The target is 2-amino-4-hydroxy-6-hydroxymethyldihydropteridine pyrophosphokinase, a folate biosynthesis enzyme, from an unclassified member of candidate division Zixibacteria. The site spans a helix, the neighboring strand and nearby loops, mixing charged and hydrophobic side chains.

Target sequence: MKSTVYLAFGSNLGDREGNLCKACEMIASMEGFELIECSPIYINPAMEMAEPAPGFLNMVAKGDYAYRPLELLNQIELIEKKLGRADKGGYKPRTIDIDILLFGKEVIETERLSVPHRKLTMRPFFLVPLLQIEPELIHPVTGEKVATYLRDGDQAQMILYKDNLFRNV

The starting design is a 79-residue minibinder that meets the site with two helices: SEQERLEQENKEIKAKIEVEKQKVAKVFREIAKETDKKTKADKEAEAEAILQKIFPMIREMGVILAQQKKVRERLAAAQ

Co-folded model of the target and the binder:
């Protein structure tokens, strides 16, 4: 039985849109994964880092996945390494981040994996794209609509970049 | 109708993608069992070639999915 999953994608280095596209293509090519919907792509100029940097392009994808959450994490880590691999030196910026936001109604808290994502309710770059594709989504831990976690200004902070990853509108 | 046409296109492209995904999944399972480095590298190249067939089809499916979303949004707005 497949579980509905929500993945957040972010890129702030190189061909940001191309990196999102490649990551989504690789995710959708995984055995047991079926892509259902992509959010619009947003620019997030407000970064958690102190230094000025190019804004992130952010999006969320909805899919159905046939295997366990840890297997999904393992595959995501392989994809991130393949796409975001820098030269040697383990602290170079990555070209792509892929985060598991939700995995069905699962609640998992382990050393390697937290589902729902620990920062889900705190990050506009997770909430805004997620709620665009799932406006009535219920948080599996709190039982509240995820929309209640949006704060004043969150929507305005996230600037629409492109309506759809695979089509220029 | 546009909705019915898009549903048919979605089914057709998903079926093509699934055929190729099953081929590449088989190659990955062979790679996992392979101990000879040259044979393993050859199989990795084969898997990559199949993925390169899959990627354009996923982009096409993504376009279809986006069109279906716009149709759903138009119908919801009309209610």
């Amino acid at each position: 039985m497949k579980s509905t999953v929500y993945l957040a994608f972010g890129s702030n280095l190189g061909d940001r849109e191309g990196n999102l596209c490649k990551a989504c293509e690789m995710i959708a090519s995984m055995e047991g994964f079926e892509l259902i919907e992509c959010s619009p792509i947003y620019i997030n100029p407000a970064m958690e880092m102190a230094e000025p940097a190019p804004g992130f392009l952010n999006m969320v994808a909805k899919g159905d996945y046939a295997y366990r959450p840890l297997e999904l994490l393992n595959q995501i880590e392989l994809i991130e390494k393949k796409l975001g691999r820098a030269d040697k030196g383990g602290y170079k910026p990555r070209t792509i981040d892929i985060d598991i936001l939700l995995f069905g109604k699962e609640v998992i808290e382990t050393e390697r994996l937290s589902v729902p994502h620990r920062k889900l309710t705190m990050r506009p770059f997770f909430l805004v794209p997620l709620l665009q594709i799932e406006p009535e989504l219920i948080h599996p831990v709190t039982g509240e609509k995820v929309a209640t976690y949006l704060r004043d200004g969150d929507q305005a902070q996230m600037i629409l970049y492109k309506d759809n990853l695979f089509r220029n509108v | 109708s546009e909705q019915e046409r898009l549903e048919q296109e979605n089914k057709e492209i998903k079926a093509k993608i699934e055929v190729e995904k099953q081929k590449v999944a088989k190659v990955f399972r062979e790679i996992a069992k392979e101990t000879d480095k040259k044979t393993k590298a050859d199989k990795e190249a084969e898997a990559e070639a199949i993925l390169q067939k899959i990627f354009p089809m996923i982009r096409e499916m993504g376009v279809i999915l986006a069109q279906q979303k716009k149709v759903r949004e138009r119908l919801a707005a009309a209610q």

Every structure and effect on binding here comes from computation, not experiment. Each variant is built on, and compared with, the parent sequence, meaning the best design so far.

## Variant 1: M57L

The binder's Met57, on helix 2, has no steady contact with the target. With M57L, predicted binding is preserved, and the parent sequence stays. Leucine makes no lasting contact either, which probably explains the indifference.

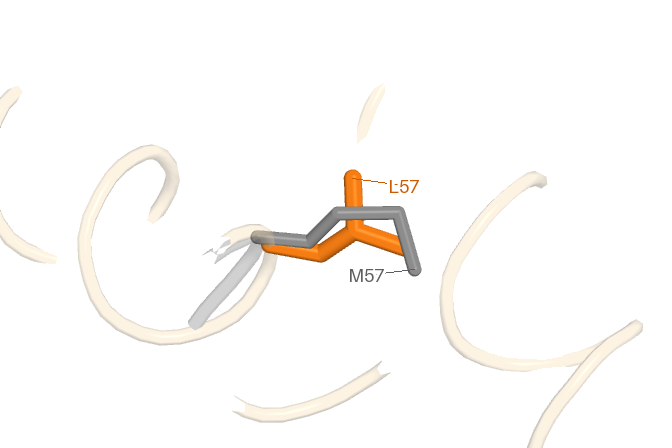
M57L, with the old side chain gray and the new one orange; target residues, blue in close-ups, are too distant to appear here. Dashes in these pictures mark polar contacts in a single prediction; the text counts only contacts that most of the models share.

## Variant 2: K69L

The binder's Lys69, on helix 2, forms a salt bridge with target Glu37 and a hydrogen bond to target Gln132. Predicted binding by the K69L variant far surpasses that of the parent sequence, and the swap is carried forward.

Leucine lies against the target's Pro40 and Ile133, a hydrophobic patch that plausibly suits it. The binder also gains links from Lys70 to target Asp163 and from Glu73 to target Gln132.

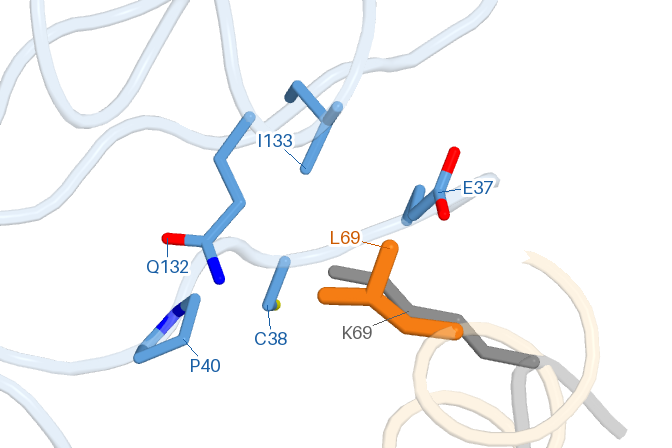
K69L beside target Glu37, Pro40, Gln132 and Ile133.

## Variant 3: K21I, R29A, F55W, L65V

On binder helix 1, Lys21 hydrogen-bonds to the target backbone at Ala28, Met30 and Phe33, and Arg29 pairs with target Glu31. On helix 2, Phe55 rests on target Glu25, and Leu65 on target Leu35 and Ile36.

This variant's affinity is estimated to be far lower than the parent's, and no reliable pose emerges. Isoleucine's side chain cannot donate hydrogen bonds, but any of the four swaps could contribute.

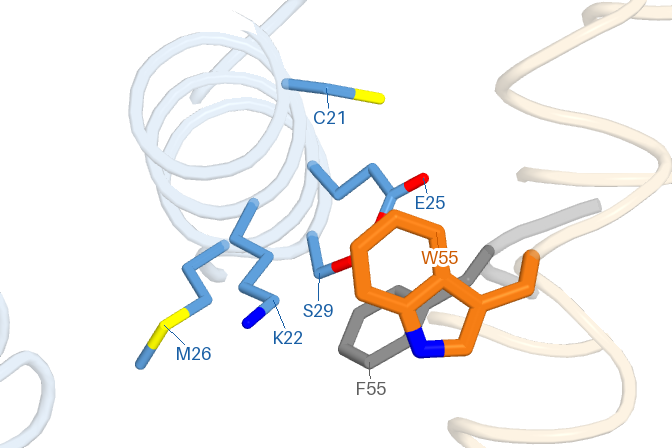
F55W laid onto the parent's pose, near target Lys22, Glu25 and Met26.

## Variant 4: R59A, V63A, K70E, R72K

Along binder helix 2, Arg59, Lys70 and Arg72 form salt bridges with target Glu25, Asp163 and Glu37, respectively. Arg59 also touches target Cys21 and Phe166, while Val63 only grazes the target.

With these swaps, predicted binding is greatly diminished, and the model cannot place the binder with confidence. Removing one positive charge and reversing another may be costly against acidic partners.

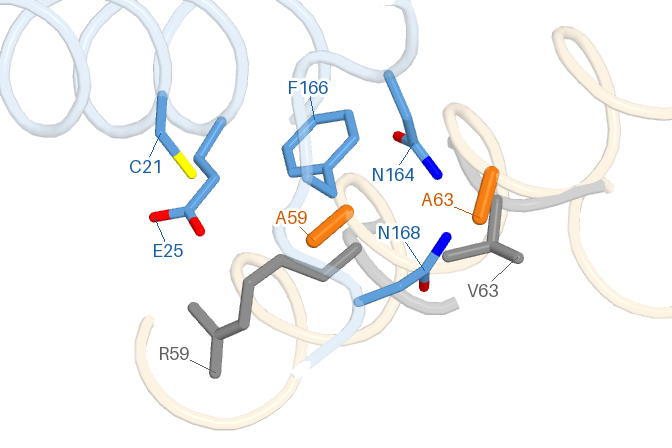
R59A and V63A laid onto the parent's pose, near target Glu25, Asn164 and Phe166.

## Variant 5: K21Q

The binder's Lys21 touches target Ser29 while making its three backbone hydrogen bonds. Predicted binding by the K21Q variant trails that of the parent sequence.

Glutamine keeps those bonds and adds packing against target Met30 and Glu31. Elsewhere, binder Ile54 replaces Ile58 against target Ser29, and binder Lys70 loses target Asp163. That lost salt bridge may matter, but the local contacts do not explain the decline.

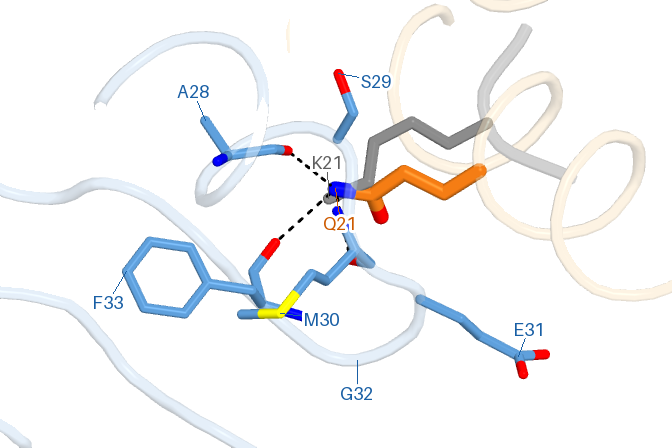
K21Q beside the target stretch from Ala28 to Phe33.

## Variant 6: K21Q, D36S, M57L, L69K

In the parent, Lys21 bonds to the target backbone, and Leu69 covers target Pro40 and Ile133. Neither Asp36, in the binder's loop, nor Met57 has a steady target contact. The variant's affinity is estimated to be higher than the parent's, and all four swaps are carried forward.

Gln21 keeps the backbone bonds, and the restored Lys69 regains target Glu37 and Gln132. Binder Leu51 and Ile54 now meet target Met26 and Ser29, though a few other contacts fade.

The contacts do not readily explain the gain. Alone, K21Q lowered predicted binding and M57L was neutral, while L69K undoes an earlier improvement. D36S is never tested separately, so no single swap earns the credit.

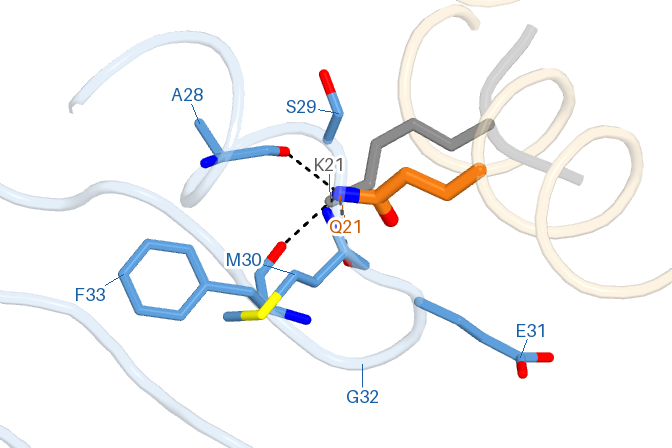
K21Q in this combination, beside target Ala28 through Phe33.

## Variant 7: L51I, F55K, R59F, V63F

On binder helix 2, Leu51 and Phe55 both touch target Met26, and Phe55 also meets target Glu25. Arg59 pairs with that glutamate and leans on target Phe166, which Val63 brushes.

Modelled binding is sharply diminished, and the pose shifts. Lys55 takes over the salt bridge and Phe59 reaches target Phe166 and Val169, but Ile51 makes only glancing contact and Phe63 none that lasts. Uncovering the hydrophobic target Met26 may be part of the cost.

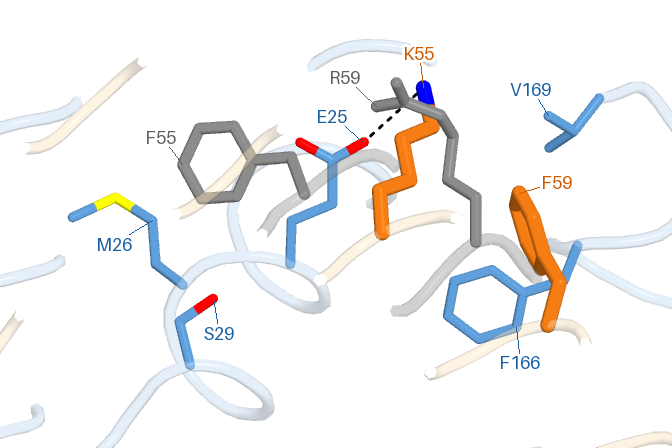
F55K and R59F near target Glu25, Met26, Phe166 and Val169.

## Variant 8: I58A

The binder's Ile58 sits against Glu25, Ala28 and Ser29 on the target helix. Binding by the I58A variant is predicted to fall behind the parent's. Alanine scarcely reaches the target, suggesting that this position needs more hydrophobic bulk than a methyl group.

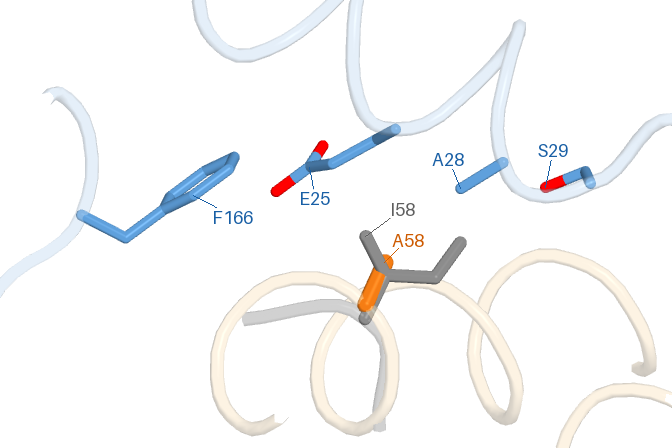
I58A facing target Glu25, Ala28 and Ser29.

## Variant 9: I54V

One turn away, the binder's Ile54 touches only target Ser29. The I54V variant's estimated affinity is close to that of the parent, which stays. Valine just skims the serine, so this contact probably contributes little.

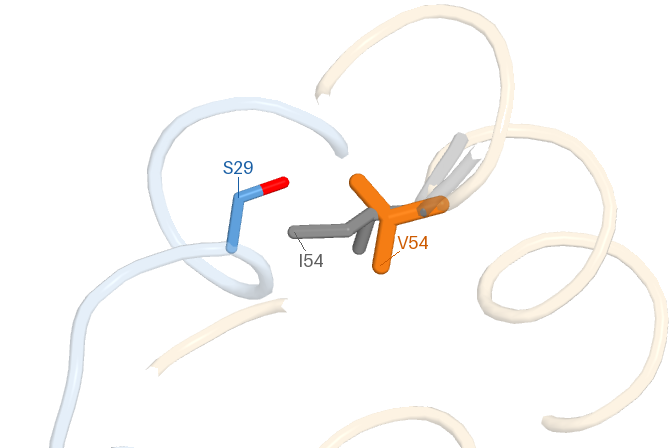
I54V next to target Ser29.

## Variant 10: R59K

The binder's Arg59 pairs with target Glu25 and lies along target Phe166. With R59K, computed binding is preserved, and the parent is retained. Lysine keeps both contacts, so a long, positively charged side chain of either kind seems to serve.

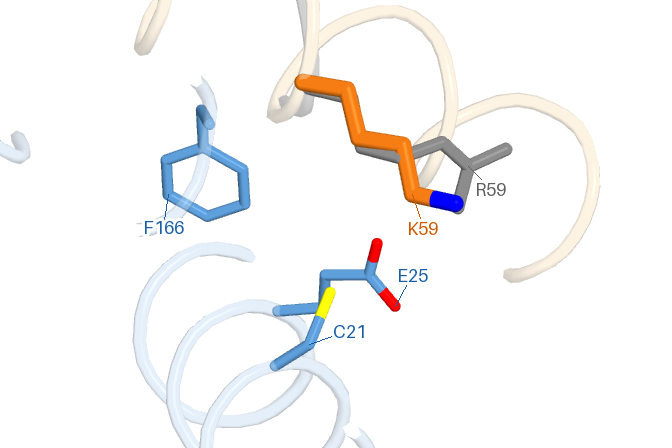
R59K with target Cys21, Glu25 and Phe166.

## Variant 11: R29V, F55W, I58V, L65A

The binder's Arg29 pairs with target Glu31, Phe55 and Ile58 cover the target helix, and Leu65 rests on the target strand. Predicted binding falls far short of the parent's, with no trustworthy pose.

As in variant 3, positions 29 and 65 shrink while 55 grows. Lost contacts or crowding could be responsible, but neither variant separates them.

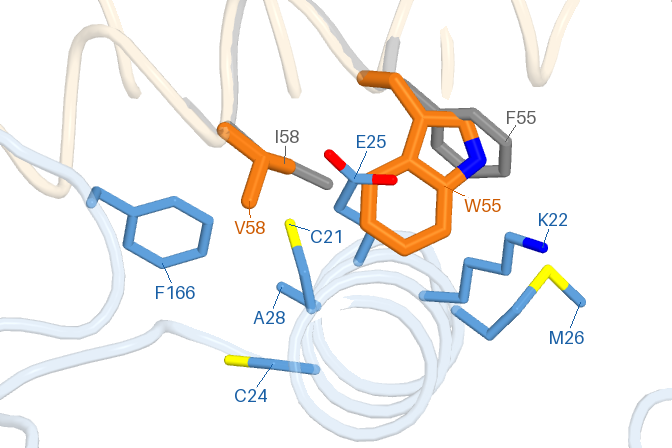
F55W and I58V laid onto the parent's pose, near target Glu25, Met26 and Ala28.

## Variant 12: A25E

The binder's Ala25, on helix 1, sits against target Glu31. The A25E variant's affinity is estimated to be far below the parent's, and its placement is uncertain. A larger, negative side chain probably both crowds the target loop and repels its glutamate.

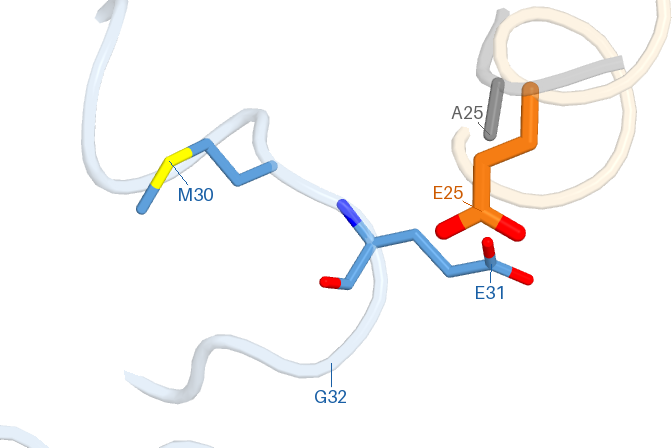
A25E laid onto the parent's pose, beside target Met30, Glu31 and Gly32.

## Variant 13: Q22R, L51I, R59I, L65I

The binder's Gln22, on helix 1, brushes target Glu31. Leu51 touches target Met26, Arg59 holds target Glu25 and Phe166, and Leu65 covers target Leu35 and Ile36.

Predicted binding is much diminished, and the binder shifts. Arg22 meets target Glu31 and Ile51 moves to target Glu25, but Ile59 and Ile65 largely lose touch. Binder Phe55 leaves target Met26, and binder Glu48 comes near the like-charged target Glu25. Isoleucine branches close to the backbone and may fit these spots poorly, though no swap is isolated.

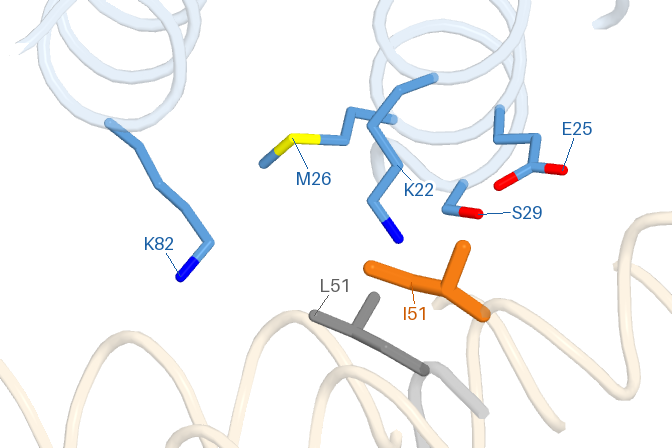
L51I near target Lys22, Glu25, Met26 and Ser29.

## Variant 14: F55A

The binder's Phe55 lays its ring over target Glu25 and Met26. Modelled binding by the F55A variant trails the parent's by a wide margin.

Alanine hardly reaches the glutamate, and binder Leu51 also loses the methionine. The ring appears to anchor a hydrophobic cluster on the target helix.

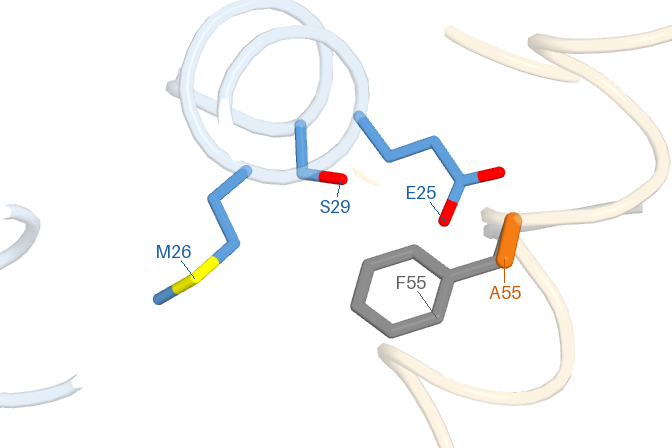
F55A opposite target Glu25, Met26 and Ser29.

## Variant 15: E73K

The binder's Glu73, late in helix 2, only grazes target Gln132. The E73K variant's affinity is estimated to be near the parent's, and the swap is not kept. Lysine is equally peripheral, which likely explains the tolerance. Binder Arg72 loses its salt bridge to target Glu37 at little apparent cost.

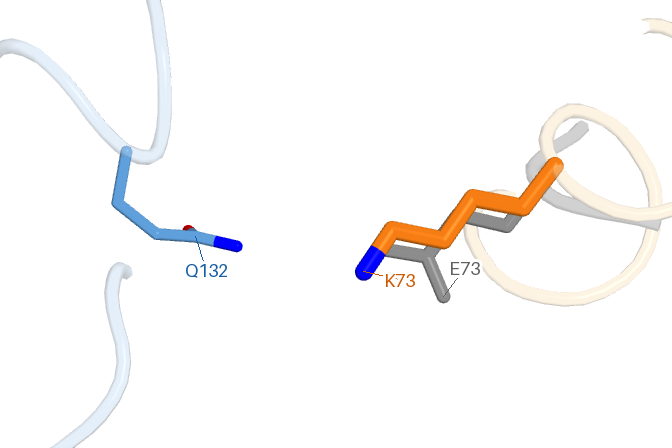
E73K near target Gln132.

## Variant 16: E18D, I54L, I58V, E73D

The binder's Glu18, on helix 1, sits near the like-charged target Glu34. Ile54 and Ile58 touch the target helix, and Glu73 skims target Gln132. Predicted binding is preserved, and the parent stands.

Both aspartates lack steady contacts, Leu54 keeps target Ser29, and Val58 holds target Glu25 and Ala28. Binder Lys14 and Arg29 lose their salt bridges to target Glu34 and Glu31, and Leu51 slips off target Met26. These contacts may be dispensable, or easing the repulsion at position 18 may offset their loss.

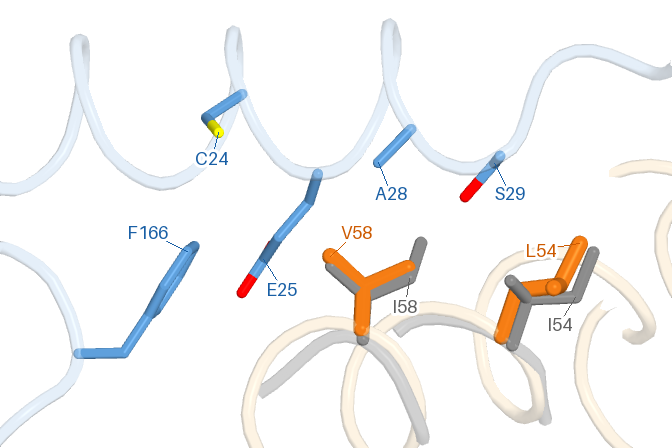
I58V and I54L against target Glu25, Ala28 and Ser29.

## What this target wants

The best design is variant 6, with a confidently modelled interface and predicted binding far above the start's. Its net swaps are K21Q, D36S and M57L.

Final sequence: SEQERLEQENKEIKAKIEVEQQKVAKVFREIAKETSKKTKADKEAEAEAILQKIFPLIREMGVILAQQKKVRERLAAAQ

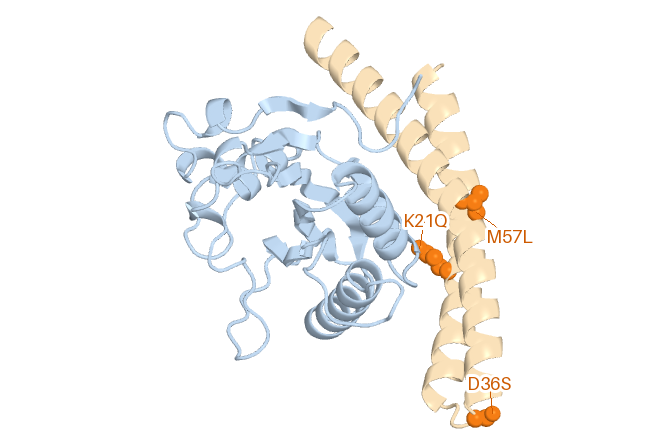
The final complex, with the target pale blue, the binder pale orange and side chains that differ from the start as orange spheres.

The predictions favor hydrophobic cover for the target helix: phenylalanine at binder position 55, over target Glu25 and Met26, and isoleucine, or perhaps valine, at 58. Binder position 59 suits arginine or lysine, which reach both target Glu25 and Phe166. Leucines at 51 and 65 look worth keeping, though they were only changed alongside other swaps.

On binder helix 1, the favored pattern is a hydrogen-bond donor at 21 for the target backbone and a small residue at 25, facing target Glu31. The preferred residues at binder positions 21 and 69 seem to depend on the surrounding sequence, while 54, 57 and 73 tolerate the swaps tried. The predictions argue against alanine at 55 or 58, glutamate at 25, and replacing several close-fitting contacts at once.